# Fitting a minibinder to a mixed polar and hydrophobic site

A surface that mixes carboxylates, exposed backbone and hydrophobic side chains poses a difficult chemical problem. A binder must cover the nonpolar patches while replacing the hydrogen bonds that buried polar groups would otherwise make with water. Here the surface belonged to a DUF4375 domain-containing protein from Alphaproteobacteria, and the binder was a helical minibinder of 68 residues. All structures and outcomes below were predicted by computation, and none was verified in the laboratory.

Target sequence: MADPETNADDFLKDVIEPVLKDMAMDGAAAEKLLMMTACQESMGFRYRVQQGGPALSYFQVEPNTLNDLYENYLAFRPDMQALVDAYLPEELDRLEALETDDKYACAVARMIYWRVPEALPHVLDDEGLAAYAKKYWNTEQGAATAQKYLDDYRRYGPNPEPVGWA

Starting binder: MTFFEYIALKKELRDEYGVSFSADVDIEKGKEVSKEHPEKFAKLLEGAKEYGDPEQLQAVEAIYKAAQ

Computed backbone of the complex, before any changes:
Amino acid sequence: MADPETNADDFLKDVIEPVLKDMAMDGAAAEKLLMMTACQESMGFRYRVQQGGPALSYFQVEPNTLNDLYENYLAFRPDMQALVDAYLPEELDRLEALETDDKYACAVARMIYWRVPEALPHVLDDEGLAAYAKKYWNTEQGAATAQKYLDDYRRYGPNPEPVGWA
Amino acid sequence: MTFFEYIALKKELRDEYGVSFSADVDIEKGKEVSKEHPEKFAKLLEGAKEYGDPEQLQAVEAIYKAAQ
Repeated sequence: MADPETNADDFLKDVIEPVLKDMAMDGAAAEKLLMMTACQESMGFRYRVQQGGPALSYFQVEPNTLNDLYENYLAFRPDMQALVDAYLPEELDRLEALETDDKYACAVARMIYWRVPEALPHVLDDEGLAAYAKKYWNTEQGAATAQKYLDDYRRYGPNPEPVGWA
Repeated sequence: MTFFEYIALKKELRDEYGVSFSADVDIEKGKEVSKEHPEKFAKLLEGAKEYGDPEQLQAVEAIYKAAQ
């Protein structure tokens, strides 16, 4: 496998931070949660698409999950849909953008977590954030464990961690 | 208010007044600003309830509790 095109520091600075701040859905815990999710799902930013799997982006969002977000949540909240769709380039459909546009993928991922009515654990609670990702992203039936999210974050995440996360 | 008005209010409080929207909220700063701008915090609370923003709801409630 070739070296990743993207590293955790650049993904945080260029994608996660600006997208979340623009959406006013930011905060250190939200940033770490998305980083933790991307690190585990992409195995340290190695791929946006796996052979044989339908999931797309560094967050590994399945097309059915994206469709459910739009049809069963955003369709009833046109202002929230517009917030996400501001990241959808005119020339791309949603699945094309999910695969190829990291900012659209990040806006989608943040909204998937936003839809969850449970507040995020504190940014210093790494185990709690990993458990949150297991519960709401990977779910009970997914193969990854909360420990796997935590281990992959420690392995592939920003090192040193941003000052605002301490 | 609309969702965009709620988002704009969150951005104003964050960028101009230094009030965080998350579990890592600065309670002492929030207390200070809530006393200066009580109507903005009332609107923020309404928006957090309407649009399902539990971190913001918890942050505002923590600020109010600390201000008692």

In the starting model, the binder's first helix lay against target residues K21 to D26 and D79 to L83. Binder residues D53 to E55, leading into helix 4, met target W114, A119 and L120. Each mutant was compared with the parent sequence, meaning the best design up to that point.

## 1. D53L

D53L greatly weakened predicted affinity for the target. This loop aspartate had rested against target W114, whereas the leucine mutant could not be placed reliably. Leucine often suits an aromatic neighbor, but its branched, nonpolar bulk may have fitted this loop poorly.

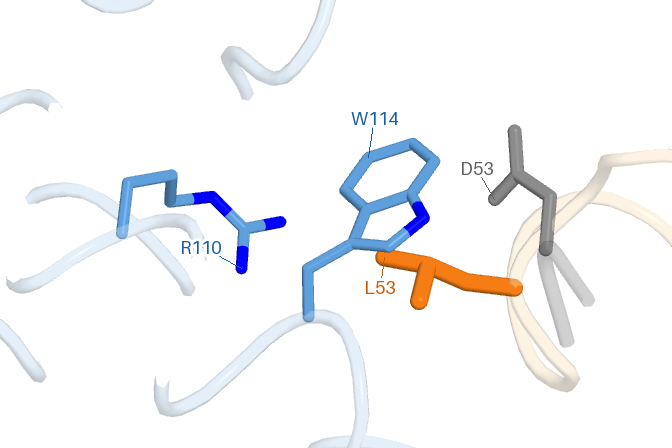
D53L beside target R110 and W114, with the old side chain in gray, the new one in orange and target residues in blue. Throughout, dashed lines are the polar contacts of just the one model drawn; a bond that most other predictions lack is treated as absent in the text.

## 2. R14E + D53N

The predicted affinity conferred by R14E + D53N trailed that of the parent sequence by a wide margin. In helix 1, R14 had hydrogen-bonded to the backbone of target K21 and formed a salt bridge with target D26. Glutamate made no lasting contact, while N53 still lay against target W114. Binder P54 and Q56 gained packing, but K11 lost its salt bridge to target D22. Charge reversal near an aspartate was a plausible cause, although the edits were not separated.

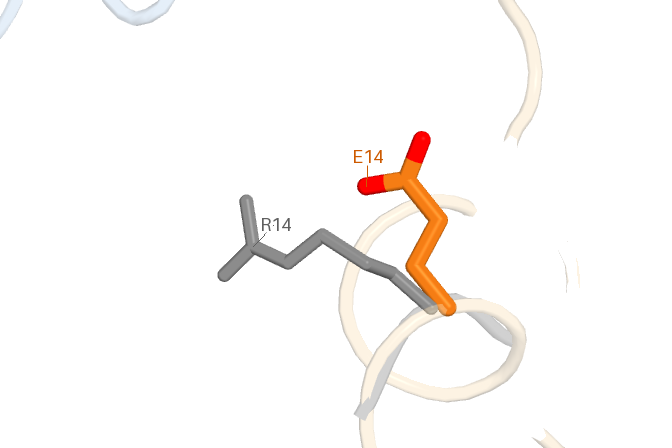
R14E, with the old binder laid onto the new pose and no target residue near enough to draw.

## 3. R14K

After R14K, the binder showed a large loss in computed affinity relative to the parent sequence. Lysine preserved the charge that had paired with target D26, yet no dependable binding mode emerged. Arginine's broad guanidinium group was probably needed to reach both that carboxylate and the target K21 backbone.

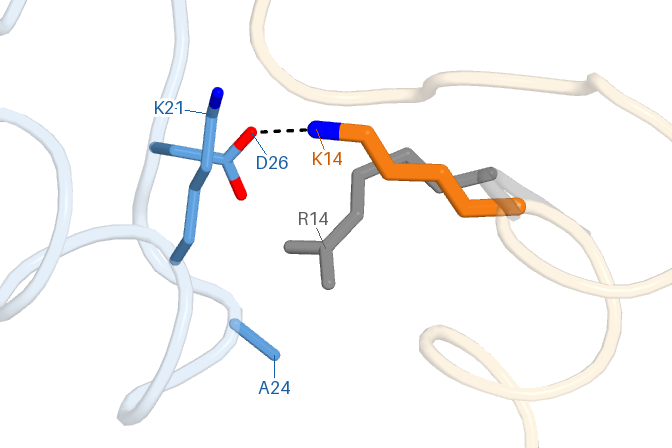
R14K with target K21, A24 and D26.

## 4. I7R

Carrying I7R, the modelled complex appeared far less stable than that of the parent sequence. I7, in helix 1, had packed against target A24, and the mutant's position on the target was uncertain. A long, charged side chain presumably made a poor partner for alanine's methyl group.

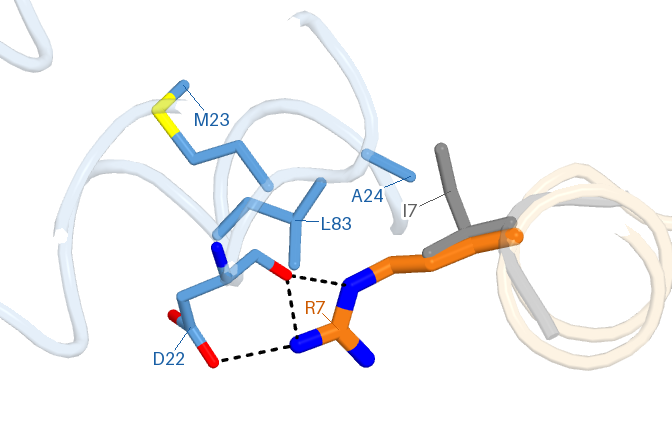
I7R with target D22, M23, A24 and L83.

## 5. E55Y

With E55Y, the predicted complex seemed much more loosely bound. Near the start of helix 4, E55 had touched target A119 and L120 and hydrogen-bonded to the latter's backbone. Tyrosine yielded no trustworthy arrangement, perhaps because its rigid ring could not fit so close to the target's main chain.

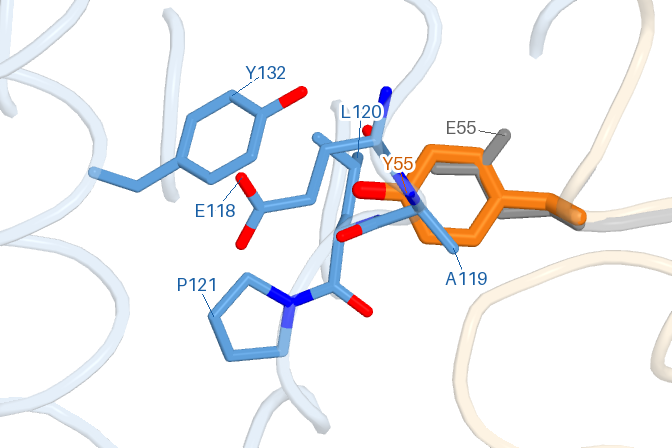
E55Y laid onto the earlier design's pose, with target E118, A119, L120, P121 and Y132.

## 6. T2Y + D24L

With T2Y + D24L, the mutant was predicted to rank far below the parent sequence as a binder. Both loop positions had been peripheral, with T2 grazing target D79 and D24 grazing target A28 and H122. The mutant had no well-defined placement, and such faint original contacts did not explain the size of the loss.

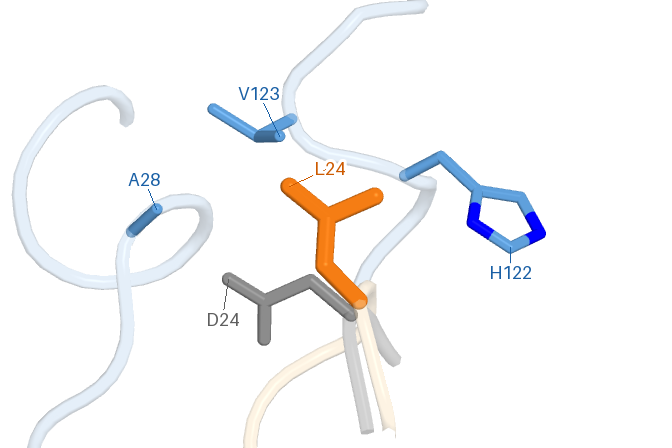
D24L with target A28, H122 and V123.

## 7. K11R

K11R sharply weakened computed affinity for the target. From helix 1, K11 had engaged target D22 through a salt bridge and a hydrogen bond to its backbone, while also touching target A24. Arginine left the binding geometry unresolved, suggesting that lysine's compact ammonium group fitted where a wider cation did not.

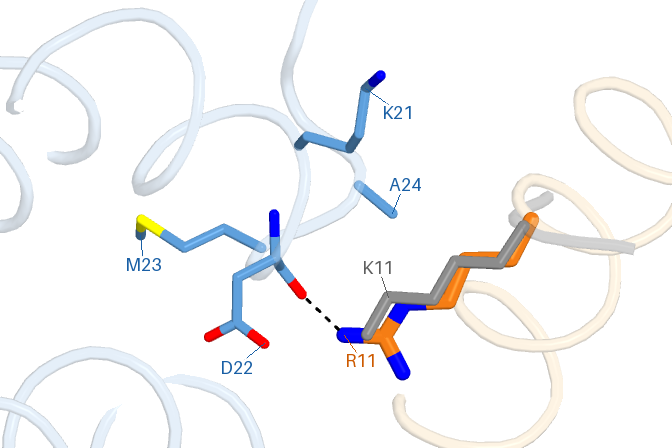
K11R with target K21, D22, M23 and A24.

## 8. F4H + A23Y

The affinity expected from F4H + A23Y fell far short of that of the parent sequence. F4, in helix 1, had leaned on target D79 and A82, and loop residue A23 had brushed target L120, P121 and H122. No convincing complex was obtained. The more polar ring at position 4, crowding at position 23, or both could have been responsible.

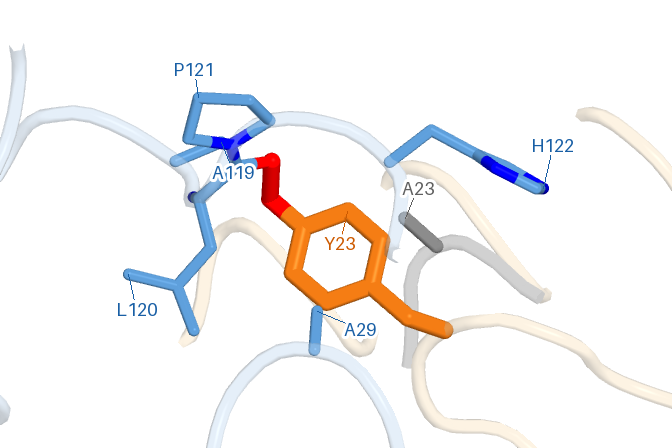
A23Y with target A29, A119, L120, P121 and H122.

## 9. K11W

After K11W, the binder showed a steep loss in predicted affinity relative to the parent sequence. Tryptophan removed the charge that had paired with target D22, and the mutant found no settled orientation. Together with K11R, this suggested that the position favored a slender, flexible cation.

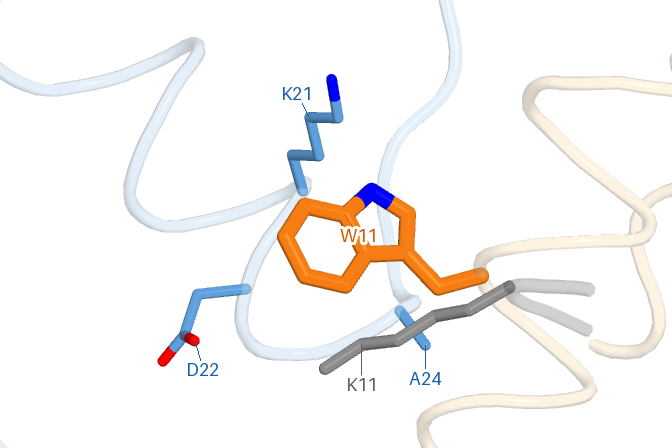
K11W with target K21, D22 and A24.

## 10. R14K + A23D

Carrying R14K + A23D, the computed complex appeared much less stable than that of the parent sequence. Its geometry was too uncertain to assign contacts. R14K alone had already been very costly, so the effect of placing a carboxylate near target L120, P121 and H122 could not be judged.

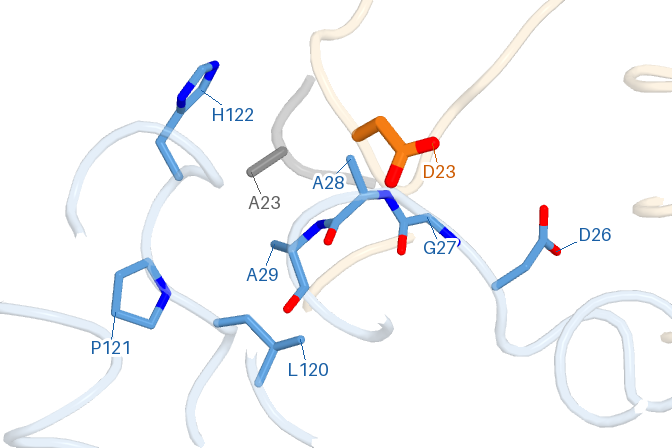
A23D laid onto the earlier design's pose, with target D26, G27, A28, A29, L120, P121 and H122.

## 11. D53A + E55S

With D53A + E55S, the modelled complex seemed more tightly bound, and this mutant became the parent sequence. A53 retained the contact with target W114. S55 gave up glutamate's packing but kept a hydrogen bond to the target L120 backbone.

Elsewhere, binder A23 now packed against target L120, binder D24 hydrogen-bonded to the target A28 backbone, and binder Y51 made a backbone hydrogen bond to target W114. Smaller side chains may have let the surfaces approach more closely, consistent with the losses from D53L and E55Y. Neither edit could be credited alone.

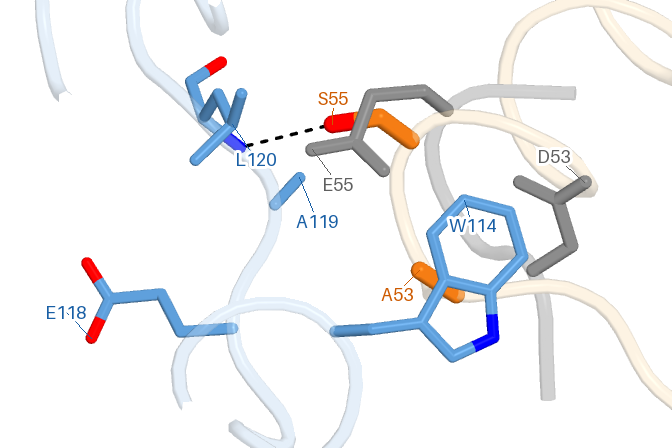
D53A + E55S with target W114, E118, A119 and L120.

## 12. F3E + I7Y

With F3E + I7Y, the mutant was expected to rank below the parent sequence as a binder. In helix 1, F3 had nestled among target M25, D79, M80 and L83, while I7 covered target A24. The mutant docked differently: E3 formed a salt bridge with target R94 and touched L95, while Y7 met target L56, L95, E96 and E99, hydrogen-bonding to the last. These contacts apparently did not repay the loss of the original hydrophobic fit.

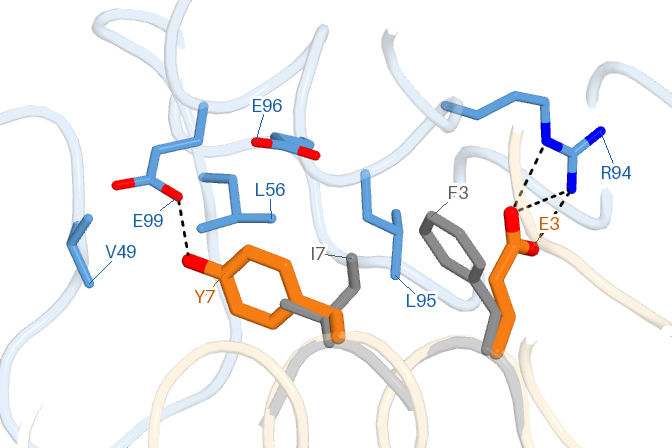
F3E + I7Y, with the old binder laid onto the new pose, beside target V49, L56, R94, L95, E96 and E99.

## 13. F4R + K11M

F4R + K11M severely weakened predicted affinity for the target. F4 had lain against target D79, and K11 had bonded to target D22. Arginine might in principle have paired with the former aspartate, but no reliable complex emerged. Methionine could supply neither lysine's charge nor its hydrogen-bond donor, a possible explanation that this double edit did not isolate.

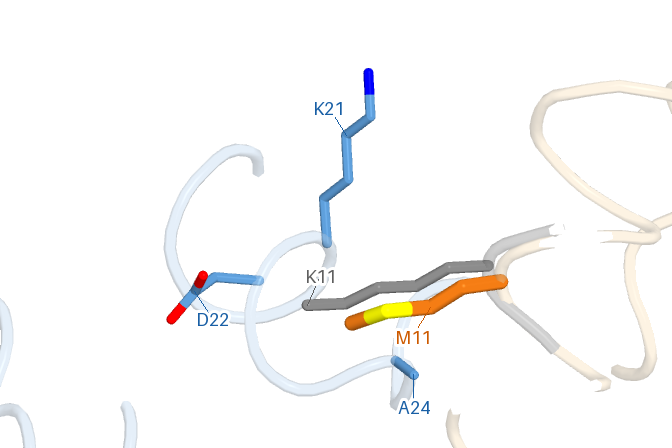
K11M with target K21, D22 and A24.

## 14. S20V

The computed affinity conferred by S20V exceeded that of the parent sequence, and the edit was carried forward. This loop serine had only skimmed target D26, whereas valine packed against it. Even a charged residue offers surface for van der Waals contact, and a small branched side chain probably filled the adjacent space.

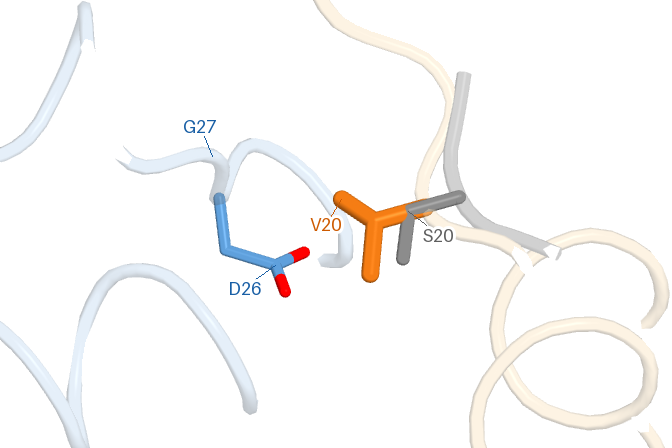
S20V with target D26 and G27.

## 15. Y64I

After Y64I, the binder showed a gain in predicted affinity over the parent sequence, so the edit was kept. Neither side chain at this helix 4 position made persistent contact with the target. Binder D24 gained packing against target A28 and lost a hydrogen bond to the target V123 backbone. An indirect effect through the binder's fold was possible, but the contacts did not establish a cause.

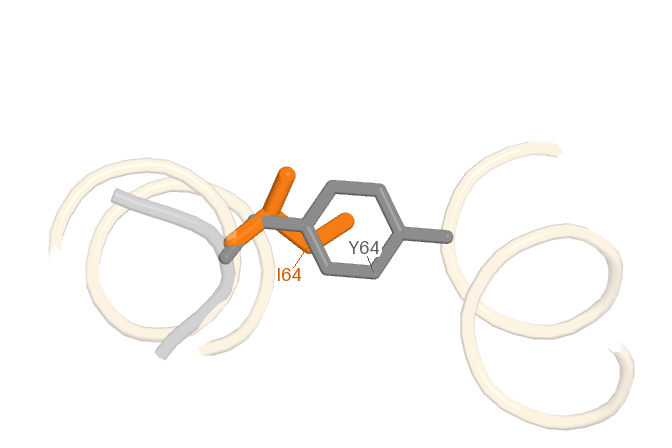
Y64I, with no target residue near enough to draw.

## 16. R14K

Carrying R14K in this updated background, the modelled complex appeared far less stable than that of the parent sequence. R14 had still linked the target K21 backbone with target D26, and lysine again left the binder without a credible placement. Gains elsewhere had apparently not relaxed the preference for arginine.

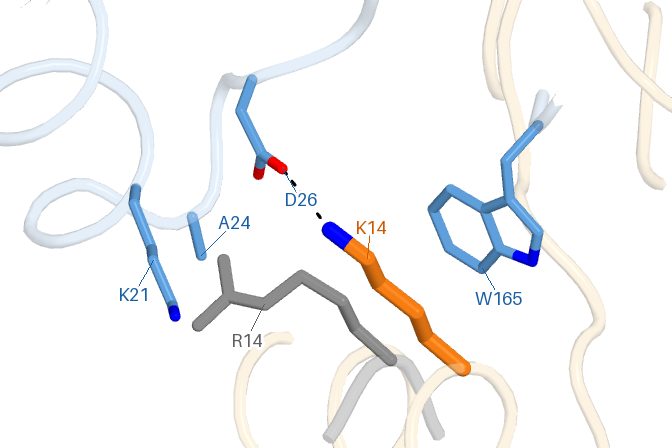
R14K with target K21, A24, D26 and W165.

## 17. Q56T

With Q56T, the predicted complex seemed far more loosely bound. Q56, in helix 4, had lain against target W114, which the shorter threonine scarcely reached. Binder D24 also regained its hydrogen bond to the target V123 backbone and lost its packing on target A28. Reduced coverage of the indole probably contributed, as might threonine's lower helix propensity.

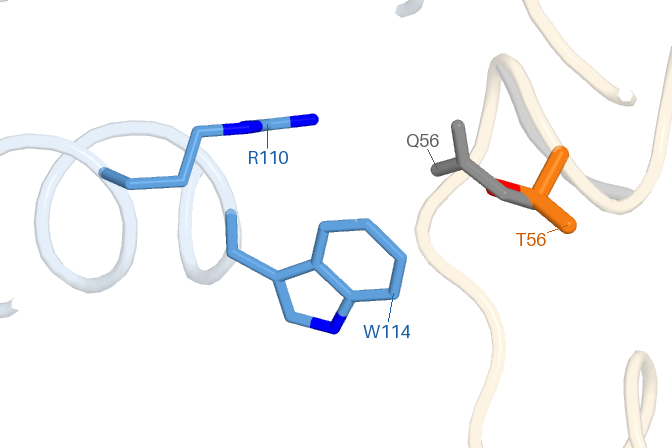
Q56T with target R110 and W114.

## 18. G52Y

With G52Y, the mutant was computed to rank far below the parent sequence as a binder. The loop glycine had only lightly touched target W114. Tyrosine made no stable contact, and neighboring binder Y51 lost its backbone hydrogen bond to that tryptophan. Glycine may have permitted a turn that other residues would find strained.

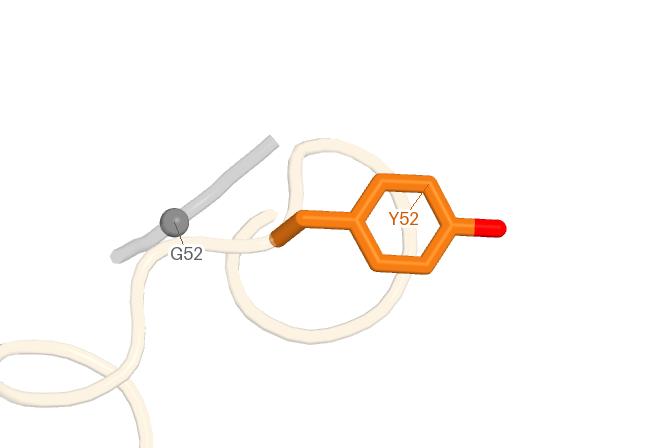
G52Y, with the old binder laid onto the new pose and no target residue near enough to draw.

## The resulting design

The best design overall carried S20V + D53A + E55S + Y64I and was predicted to bind far better than the starting sequence.

Final binder: MTFFEYIALKKELRDEYGVVFSADVDIEKGKEVSKEHPEKFAKLLEGAKEYGAPSQLQAVEAIIKAAQ

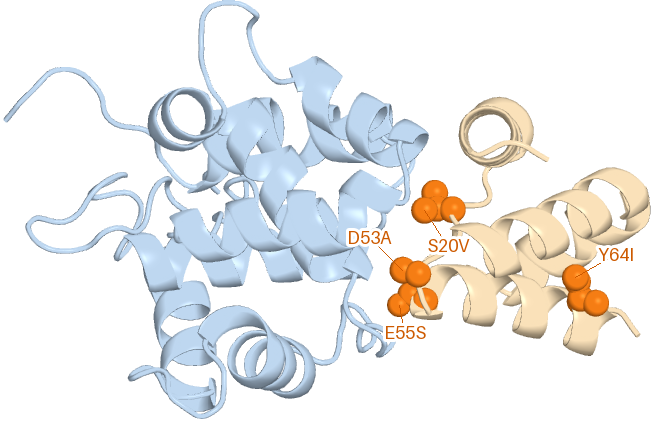
The whole final complex, with the target in pale blue, the binder in pale orange and side chains that differ from the start as orange spheres.

## What this target wanted from a binder

Along helix 1, the predictions favored hydrophobic residues followed by precisely shaped cations. Binder F3 covered target D79, M80 and L83, with F4 beside it on target D79 and I7 on target A24. Binder K10, K11 and R14 hydrogen-bonded to the backbones of target A24, D22 and K21, respectively, and R14 also paired with target D26. Charge alone was insufficient, since position 11 preferred lysine and position 14 preferred arginine.

Around target W114 and the loop from P117 to L120, the favored binder surface was compact. It comprised G52, A53, P54 and a small hydrogen-bonding S55, flanked by Y51 with its backbone hydrogen bond and Q56 with enough length to reach the tryptophan. In the binder's other contacting loop, V20 met target D26, A23 met target L120, and D24 bonded to the backbones of target A28 and A29. Away from the interface, isoleucine was preferred to tyrosine at binder position 64.

The predictions argued against bulky side chains at binder positions 52, 53 and 55, against shortening Q56 to threonine, against charges on the hydrophobic stretch of helix 1, and against treating lysine and arginine as interchangeable.